Side-chain replacements in a nanobody against a phage tail fiber protein

The target is a phage tail fiber protein from Nocardiopsaceae, possibly a single domain of it: MAFTNNLFHPMLSAAASTAVEASLHTAAPDGDGSDEVSGGEYERLPVSWESPAGGSIAATGELAFSTPAMTGDTEVTHVGLRDAEGNWLGPVPLAQAQPSPTPSVVTVEPLVLDMAAGVATARARVKKK

The starting nanobody, numbered sequentially along its chain: QVQLVESGGGLVQAGGSLRLSCAASGYTDSILAMGWFRQAPGKEREGVAAMSVRGDMTLYADSVKGRFTISRDKGKNTVYLQMDSLKPEDTATYYCAAMVRLPSGGLSVQWGQGTQVTVSS

Co-folded model of the target and the binder:
């Protein structure tokens, strides 16, 4: 069920505020956030949220992750979200997978939770270090 | 799936108090926020109060600030609405709602059945 009605904006803001940390993943994560990127200068990033509009809410600004050299055909495919206690809240697929054959920065913008369509979306780009 | 059951509604005189409860069951780990909405006959459903699952953010409609308090009981997956200084204009069906995270990554709202609050003058 999807909502486009602004009636739920206060609650959407409250729900999104539960997610405070983002991570990158190389496959669709399971319920514990499997397949997370690791190594190099990679660290999870804090996330905050803008005011909702049109039944959706977007992360504030961009998320610029340092990614290590990833071997083989490994690519970043998802963003993961976690609460302040580290609990897994679920994945957001990237519109296009991002390789990192050398140490890189993978920047995610936008990251959107859309209550109207009942989906979350994210776009990313990569830049070599 | 999450199921929500409200209780605590009733008839009360203006100036009185009621406490609504909403018990969540099922896949409650998917809940990110809970809230209360209300709908009077002939009106659109409106948000009353909401809180994040951690309890660190609460939101109130201007019309109820200072009179209504949302709270939760972590041990029972229960959220409450304490309604004080009730006015006839608070008369409505009150619905509990939970914002849940779908496996697809989006958000959905799960609704309770509603409980009637009637405030007589």
């Amino acid at each position: 069920m999807a909502f486009t009605n602004n009636l739920f904006h206060p609650m959407l803001s409250a729900a999104a505020s539960t997610a405070v940390e983002a991570s990158l993943h190389t496959a669709a994560p399971d319920g514990d956030g499997s397949d997370e990127v690791s190594g190099g200068e990679y660290e999870r990033l804090p996330v905050s949220w803008e005011s909702p509009a049109g039944g959706s809410i977007a992360a504030t600004g961009e998320l610029a992750f340092s990614t290590p050299a990833m071997t083989g055909d490994t690519e970043v495919t998802h963003v993961g979200l976690r609460d302040a206690e580290g609990n897994w809240l679920g994945p957001v697929p990237l519109a296009q997978a991002q390789p990192s054959p050398t140490p890189s920065v993978v920047t995610v913008e936008p990251l959107v939770l859309d209550m109207a369509a009942g989906v979350a979306t994210a776009r990313a780009r990569v830049k070599k270090k | 799936q999450v199921q929500l059951v409200e209780s605590g509604g009733g008839l009360v005189q203006a100036g009185g108090s009621l406490r609504l409860s909403c018990a969540a069951s099922g896949y409650t780990d998917s809940i990110l926020a809970m809230g209360w909405f209300r709908q009077a006959p002939g009106k659109e459903r409106e948000g009353v109060a909401a809180m994040s699952v951690r309890g660190d953010m609460t939101l109130y409609a201007d019309s109820v600030k200072g009179r209504f308090t949302i709270s939760r009981d972590k041990g029972k997956n229960t959220v409450y609405l304490q309604m004080d200084s009730l006015k006839p204009e608070d008369t409505a069906t009150y619905y509990c709602a939970a914002m849940v995270r779908l496996p697809s990554g989006g958000l959905s709202v799960q609704w309770g059945q509603g409980t009637q609050v009637t405030v007589s003058s």

All structures and binding outcomes here are computed predictions, not experimental measurements.

Mutant 1. What does Met99Arg, in the binder's CDR3, do to the starting design? Prediction: A large loss. Met99 packs against the target's helix at Met11, Leu12 and Ala15, and against Met115 in a target loop. With arginine, no reliable binding pose emerges, probably because this nonpolar patch offers nothing to offset a buried charge.

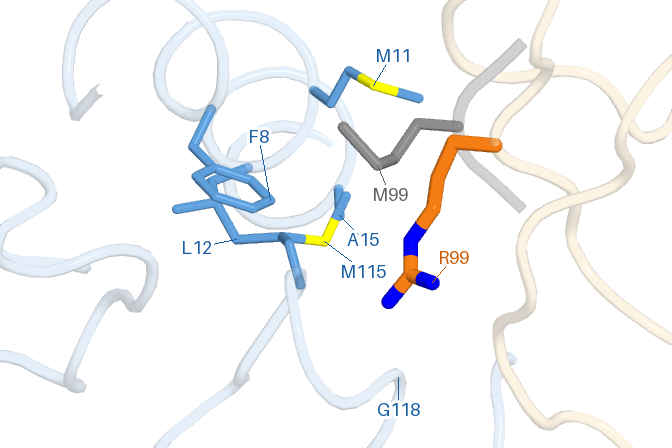
Met99Arg beside target Met11, Leu12, Ala15 and Met115, with the old side chain gray, the new one orange and the target's residues blue. Here and below, any dashes link polar atoms that lie close in one sampled model; the description keeps to bonds found in a majority of the models.

Mutant 2. How does Gly35Val + Leu59Tyr + Arg101Ser, spanning all three CDRs, compare with the start? Prediction: It scores far below. Originally, Gly35 grazes target Met11, Leu59 rests on target Pro10, and Arg101 hydrogen-bonds to the target backbone at Leu89 and Pro91. The mutant has no dependable pose. Crowding at the helix or lost hydrogen bonds could contribute, but no single replacement can be blamed.

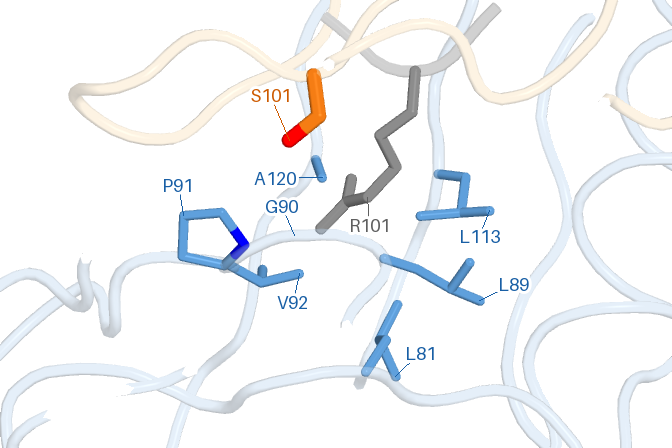
Arg101Ser near target Leu89, Gly90 and Pro91.

Mutant 3. What follows from Arg54Glu + Gly106Ser + Ser108Lys? Prediction: Computed affinity falls sharply. In CDR2, Arg54 donates a hydrogen bond to the backbone of target Ser17, which glutamate cannot do. In CDR3, Gly106 skims target Gly118, Val119 and Ala120, while Ser108 makes no lasting contact. Charge reversal near target Asp83 may be unfavorable, but the mutant's pose is uncertain and the three effects cannot be separated.

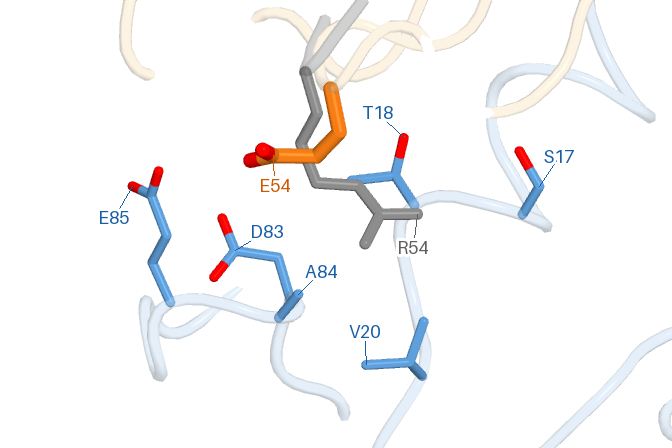
Arg54Glu near target Ser17, Asp83 and Ala84.

Mutant 4. How does Leu107Phe, in CDR3, fare? Prediction: It underperforms the start in silico. Phenylalanine meets the same target residues as leucine: Leu12, Leu113 and Met115. However, binder Leu102 loses target Gly118 and binder Val109 loses target Phe3, suggesting that the larger ring displaces the surrounding loop.

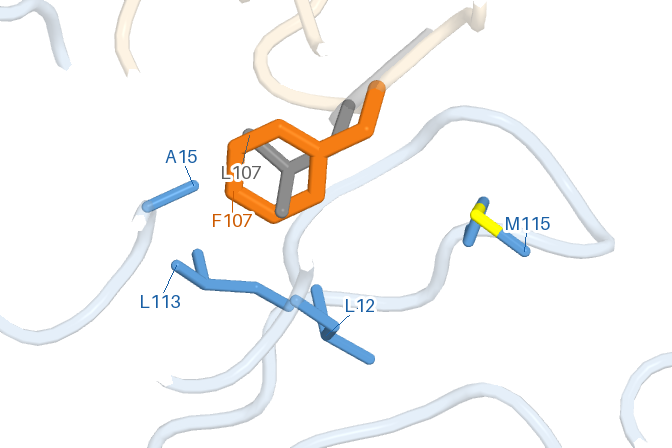
Leu107Phe among target Leu12, Ala15, Leu113 and Met115.

Mutant 5. What is the effect of Leu32Ile, in CDR1? Prediction: It is predicted to diminish binding. Leu32 lies against target Ala15 and Thr18, and its backbone hydrogen-bonds to Thr18. Isoleucine gives no trustworthy pose. It is similarly hydrophobic but branches closer to the backbone, so shape probably matters here.

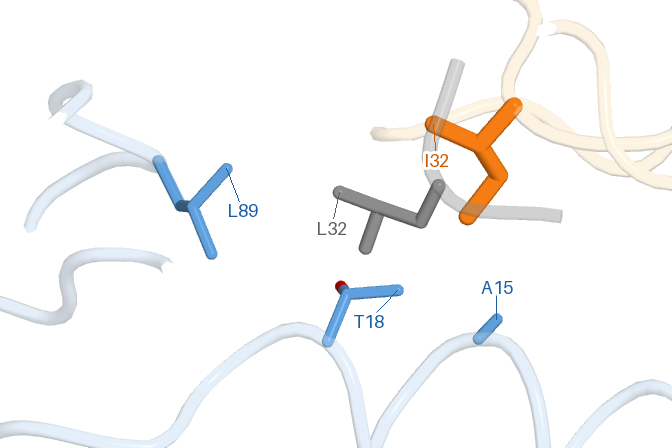
Leu32Ile beside target Ala15, Thr18 and Leu89.

Mutant 6. What happens with Asp56Ser, in CDR2? Prediction: It scores above the start and becomes the best design so far. Neither side chain holds a steady contact with the target. Elsewhere, binder Arg45 takes over from Val109 in touching target Phe3. Removing a negative charge may help against this acidic target, but the contacts do not explain the gain.

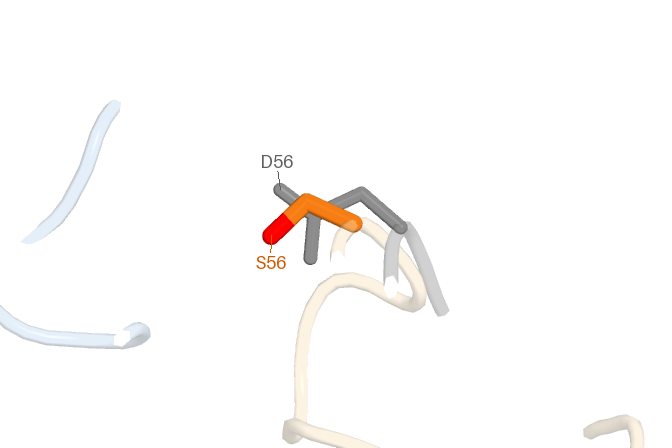
Asp56Ser, with no target residue near enough to be drawn.

Mutant 7. With Ser56 in place, what does Leu107Met do? Prediction: Modelled affinity falls. Methionine retains leucine's packing on target Leu12, Leu113 and Met115 and the backbone hydrogen bond with target Asp114, and it also reaches target Ala15. The contacts alone do not account for the loss, though a more flexible side chain may cost more to hold still.

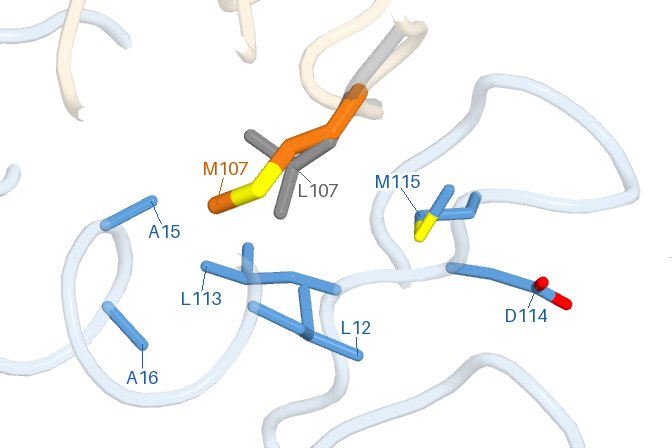
Leu107Met among target Leu12, Ala15, Leu113, Asp114 and Met115.

Mutant 8. How does Met99Leu compare with the best design so far? Prediction: It scores far below. Leucine keeps target Met11 and Met115 but misses Leu12 and Ala15. CDR1 loosens too: Leu32 loses its hydrogen bond to target Thr18, and Ala33 leaves target Ala14 and Ala15. Together with the arginine result, this suggests that the site needs a side chain both nonpolar and long.

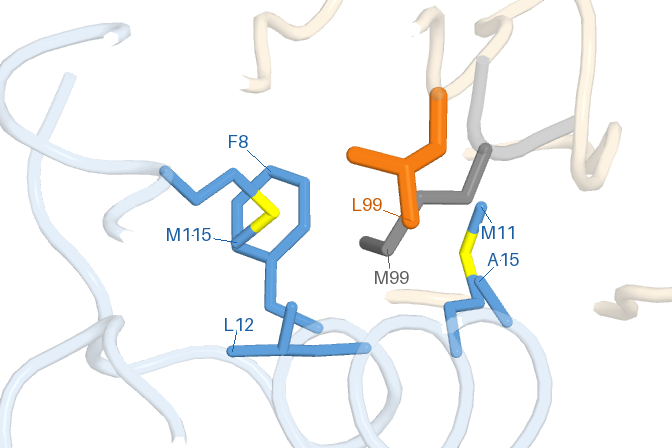
Met99Leu beside target Met11, Leu12, Ala15 and Met115.

Mutant 9. What comes of Gly106Lys, in CDR3? Prediction: It is predicted to diminish binding greatly. Glycine only brushes target Asp114, Gly118, Val119 and Ala120. Lysine packs on Gly118, but binder Leu102 and Ser104 lose their hold on that residue, and binder Leu107 parts from target Leu12. The loop seems to need glycine's small size or backbone freedom.

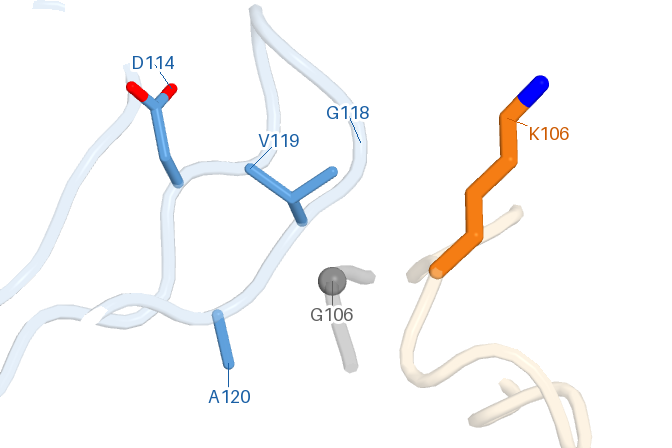
Gly106Lys near target Asp114, Gly118, Val119 and Ala120.

Mutant 10. Where does Arg101Lys rank? Prediction: Below the best design so far. Arginine lies on target Gly90 and hydrogen-bonds to the backbone of Leu89 and Pro91 in the same strand. Lysine packs on Leu89 and Gly90 but keeps only the bond to Pro91. It may pay a similar price for holding a charge at the interface while getting less in return.

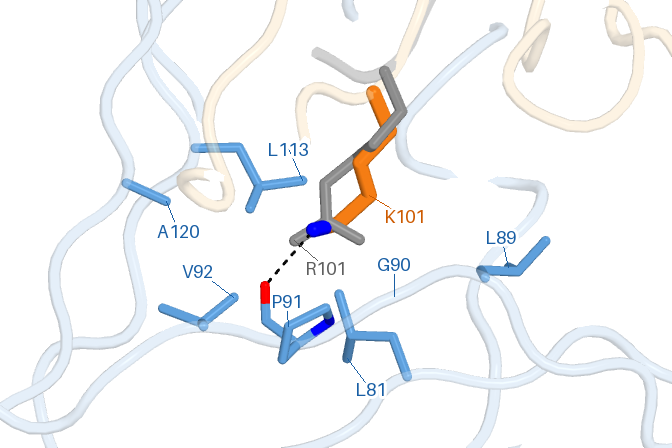
Arg101Lys along target Leu89, Gly90 and Pro91.

Mutant 11. What does Ser104Val, in CDR3, change? Prediction: It brings a large loss in computed binding. Serine hydrogen-bonds to the backbone of target Gly118. Valine has no hydroxyl and makes no stable contact, and binder Leu107 also loses target Leu12. A branched, nonpolar side chain may suit this part of the loop poorly.

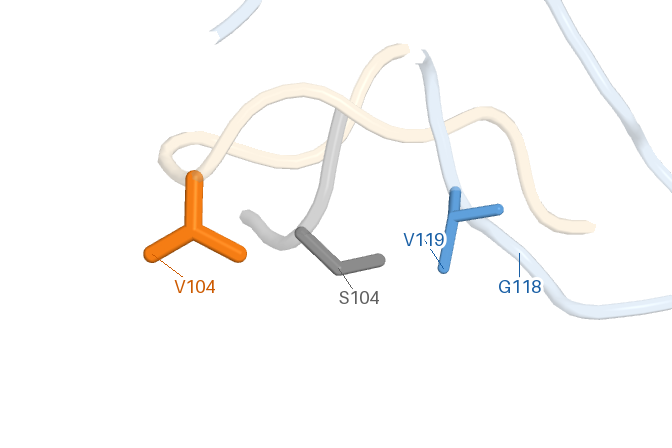
Ser104Val near target Gly118 and Val119.

Mutant 12. How does Arg101Leu perform? Prediction: It far outperforms the best design so far in silico and takes its place. Leucine stays on target Gly90 but gives up arginine's hydrogen bonds. Binder Gly105 gains a backbone-to-backbone hydrogen bond with target Ala120, Leu107 now packs on target Asp114, and Ala50 reaches target Pro10. Meanwhile, binder Met57, Met99 and Leu102 lose target Ala14, Ala15 and Gly118, respectively. A compact, uncharged side chain plausibly sheds water more easily than arginine or lysine and lets CDR3 settle along the target strand.

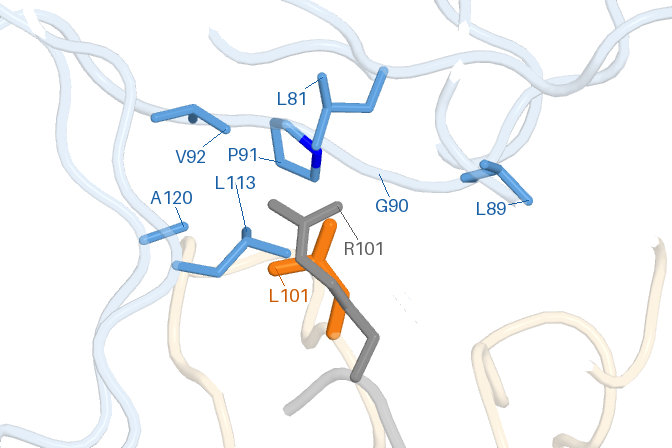
Arg101Leu near target Leu81, Leu89, Gly90, Pro91 and Ala120.

Mutant 13. On the design carrying Ser56 and Leu101, what does Gly105Met do? Prediction: Expected affinity falls steeply. The backbone hydrogen bond between Gly105 and target Ala120 disappears, and methionine finds no steady partner. That pairing may require a backbone shape or a close approach that glycine allows.

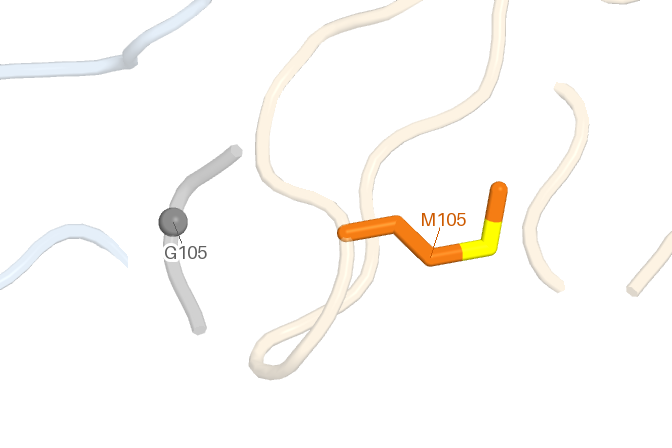
Gly105Met, with the old binder laid onto the new pose and no target residue close enough to be drawn.

Mutant 14. What is the outcome of Leu32Gly? Prediction: A large loss. Leucine now bridges target Ala15 in the helix and Leu89 in a strand, while its backbone bonds to target Thr18. Glycine keeps only faint contact with Ala15. Binder Ser30 gains a hydrogen bond to the Leu89 backbone and Met57 regains target Ala14, but these apparently cannot repay the missing packing.

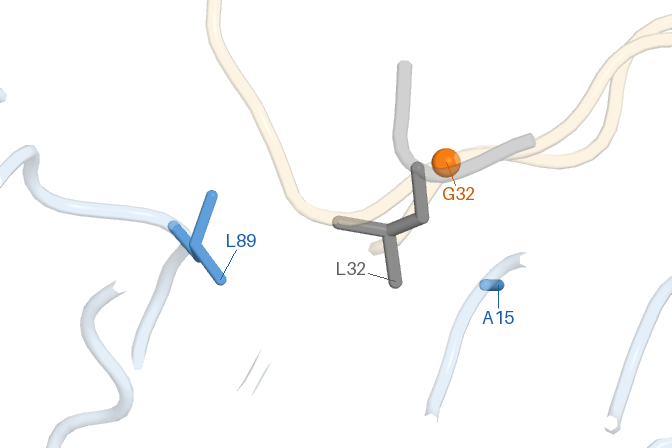
Leu32Gly beside target Ala15 and Leu89.

Mutant 15. How does Leu101Tyr + Gly106Thr + Leu107Trp, all in CDR3, fare? Prediction: It underperforms badly in silico. Tyrosine extends from target Gly90 to Leu89 and Ala120 and hydrogen-bonds to the Pro91 backbone. Threonine only grazes target Gly118. Tryptophan trades packing on target Asp114 for Ala15, keeping Leu113, Met115, Val119 and a backbone bond with Gly118. The added bulk may strain the loop, consistent with the single replacements at 106 and 107, but individual effects are unresolved.

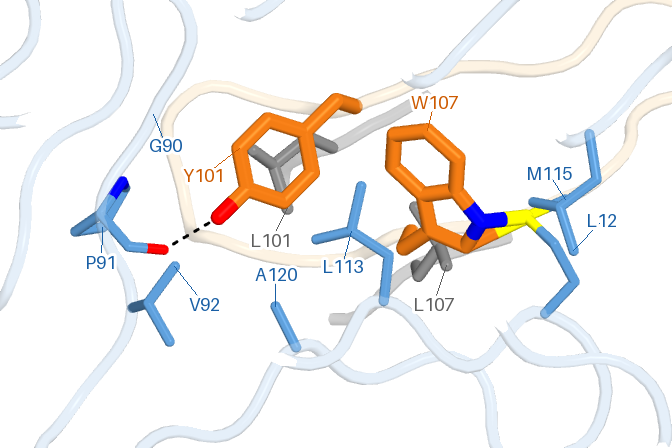
Leu107Trp and Leu101Tyr near target Leu12, Gly90, Pro91, Leu113, Met115 and Ala120.

Mutant 16. What results from Ser30Gly + Met57Phe + Ser104Asp? Prediction: Computed affinity rises, making this the best design so far. In CDR2, Phe57 covers target Ala14 as well as methionine's partners, Ser13 and Ser17. In CDR1, Gly30 lightly touches target Leu89, where serine had no steady contact. Ser104 by now only skims target Pro93, and aspartate, also polar, does the same. Binder Leu101 gains target Leu81, while binder Ser52 loses Ala14. A flat ring may suit the helix's small side chains, but the gain belongs to the three replacements together.

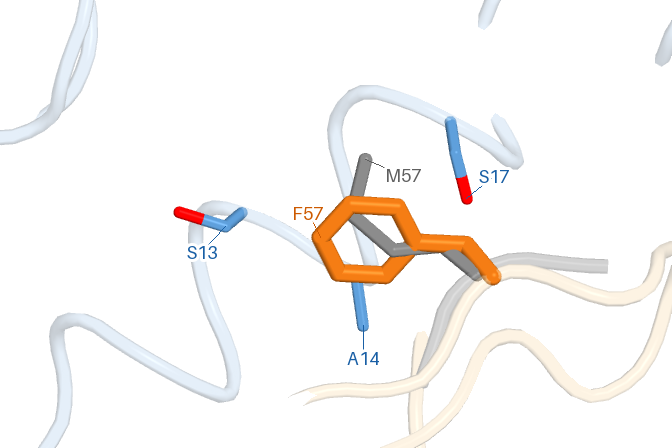
Met57Phe against target Ser13, Ala14 and Ser17.

Mutant 17. With those three replacements retained, what does Ser108Arg do? Prediction: It scores about level with the best design so far and is not adopted. Both side chains make only glancing contact with target Met115. This CDR3 position probably faces solvent, where a long, charged side chain costs and earns little.

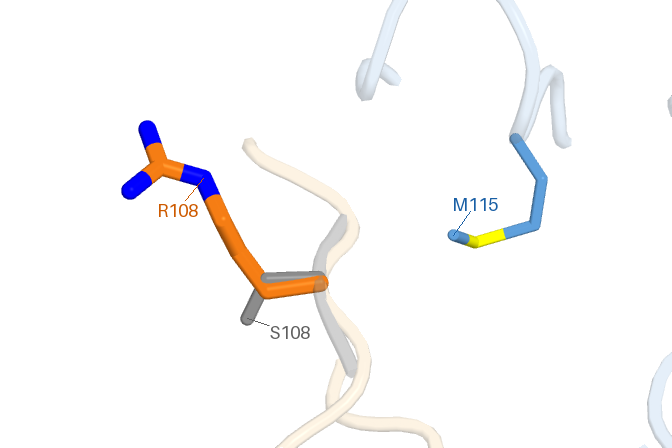
Ser108Arg near target Met115.

Mutant 18. How does Leu32Phe compare? Prediction: It scores far below the best design so far. Phenylalanine preserves the contacts with target Ala15, Thr18 and Leu89 and adds Ala19 and Leu113, but binder Leu101 loses target Leu81. The ring may overfill a space shared with CDR3. Alongside isoleucine and glycine, it suggests a site closely matched to leucine's size and shape.

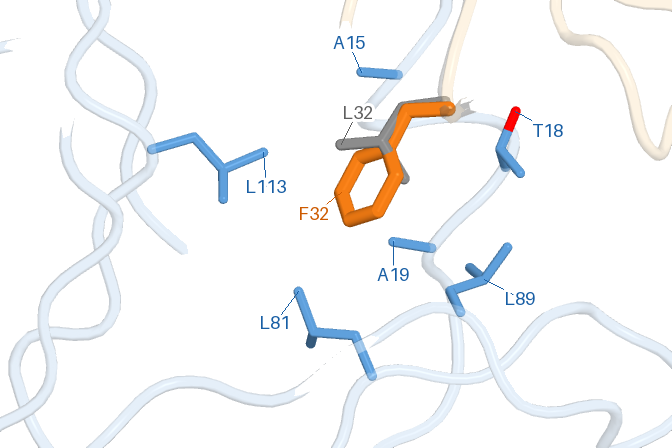
Leu32Phe among target Ala15, Thr18, Ala19, Leu81, Leu89 and Leu113.

The best design overall is mutant 16, which carries Ser30Gly + Asp56Ser + Met57Phe + Arg101Leu + Ser104Asp and scores far above the start, with a confidently predicted interface: QVQLVESGGGLVQAGGSLRLSCAASGYTDGILAMGWFRQAPGKEREGVAAMSVRGSFTLYADSVKGRFTISRDKGKNTVYLQMDSLKPEDTATYYCAAMVLLPDGGLSVQWGQGTQVTVSS

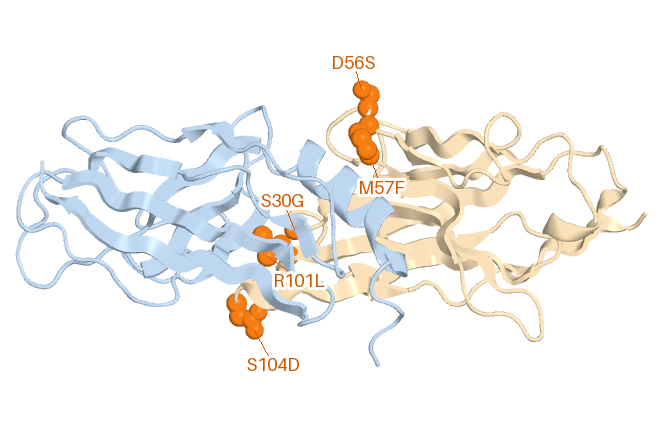
The whole final complex, with the target pale blue, the binder pale orange and the side chains that differ from the start as orange spheres.

The predictions favor a closely fitted, mostly nonpolar surface over the target's helix and neighboring strands. At the center, they prefer the binder's leucine at 32 against target Ala15 and Leu89, long, unbranched methionine at 99 against Met11, Leu12 and Met115, and leucine at 107 against Leu113, Met115 and Val119. At 101, facing target Leu81 and Gly90, leucine is favored over a positive charge. Glycines at 105 and 106 appear to let the CDR3 backbone pair with target Gly118 and Ala120.

Around this core, binder Ala33, Phe37, Ala50, Leu59, Ala97, Val109 and Trp111 pack along the helix, and Arg54 forms a salt bridge with target Asp83, though none is tested alone. Serine is preferred to aspartate at 56, Phe57 and Gly30 are supported only in combination, 104 seems to suit a small polar residue, and 108 accepts serine or arginine. The predictions disfavor charge at 99, aromatic rings at 32 or 107, loss of the side chain at 32 and added bulk at 105 or 106. Even conservative replacements in the core lower predicted binding, and touching more target residues is no guarantee of a better fit.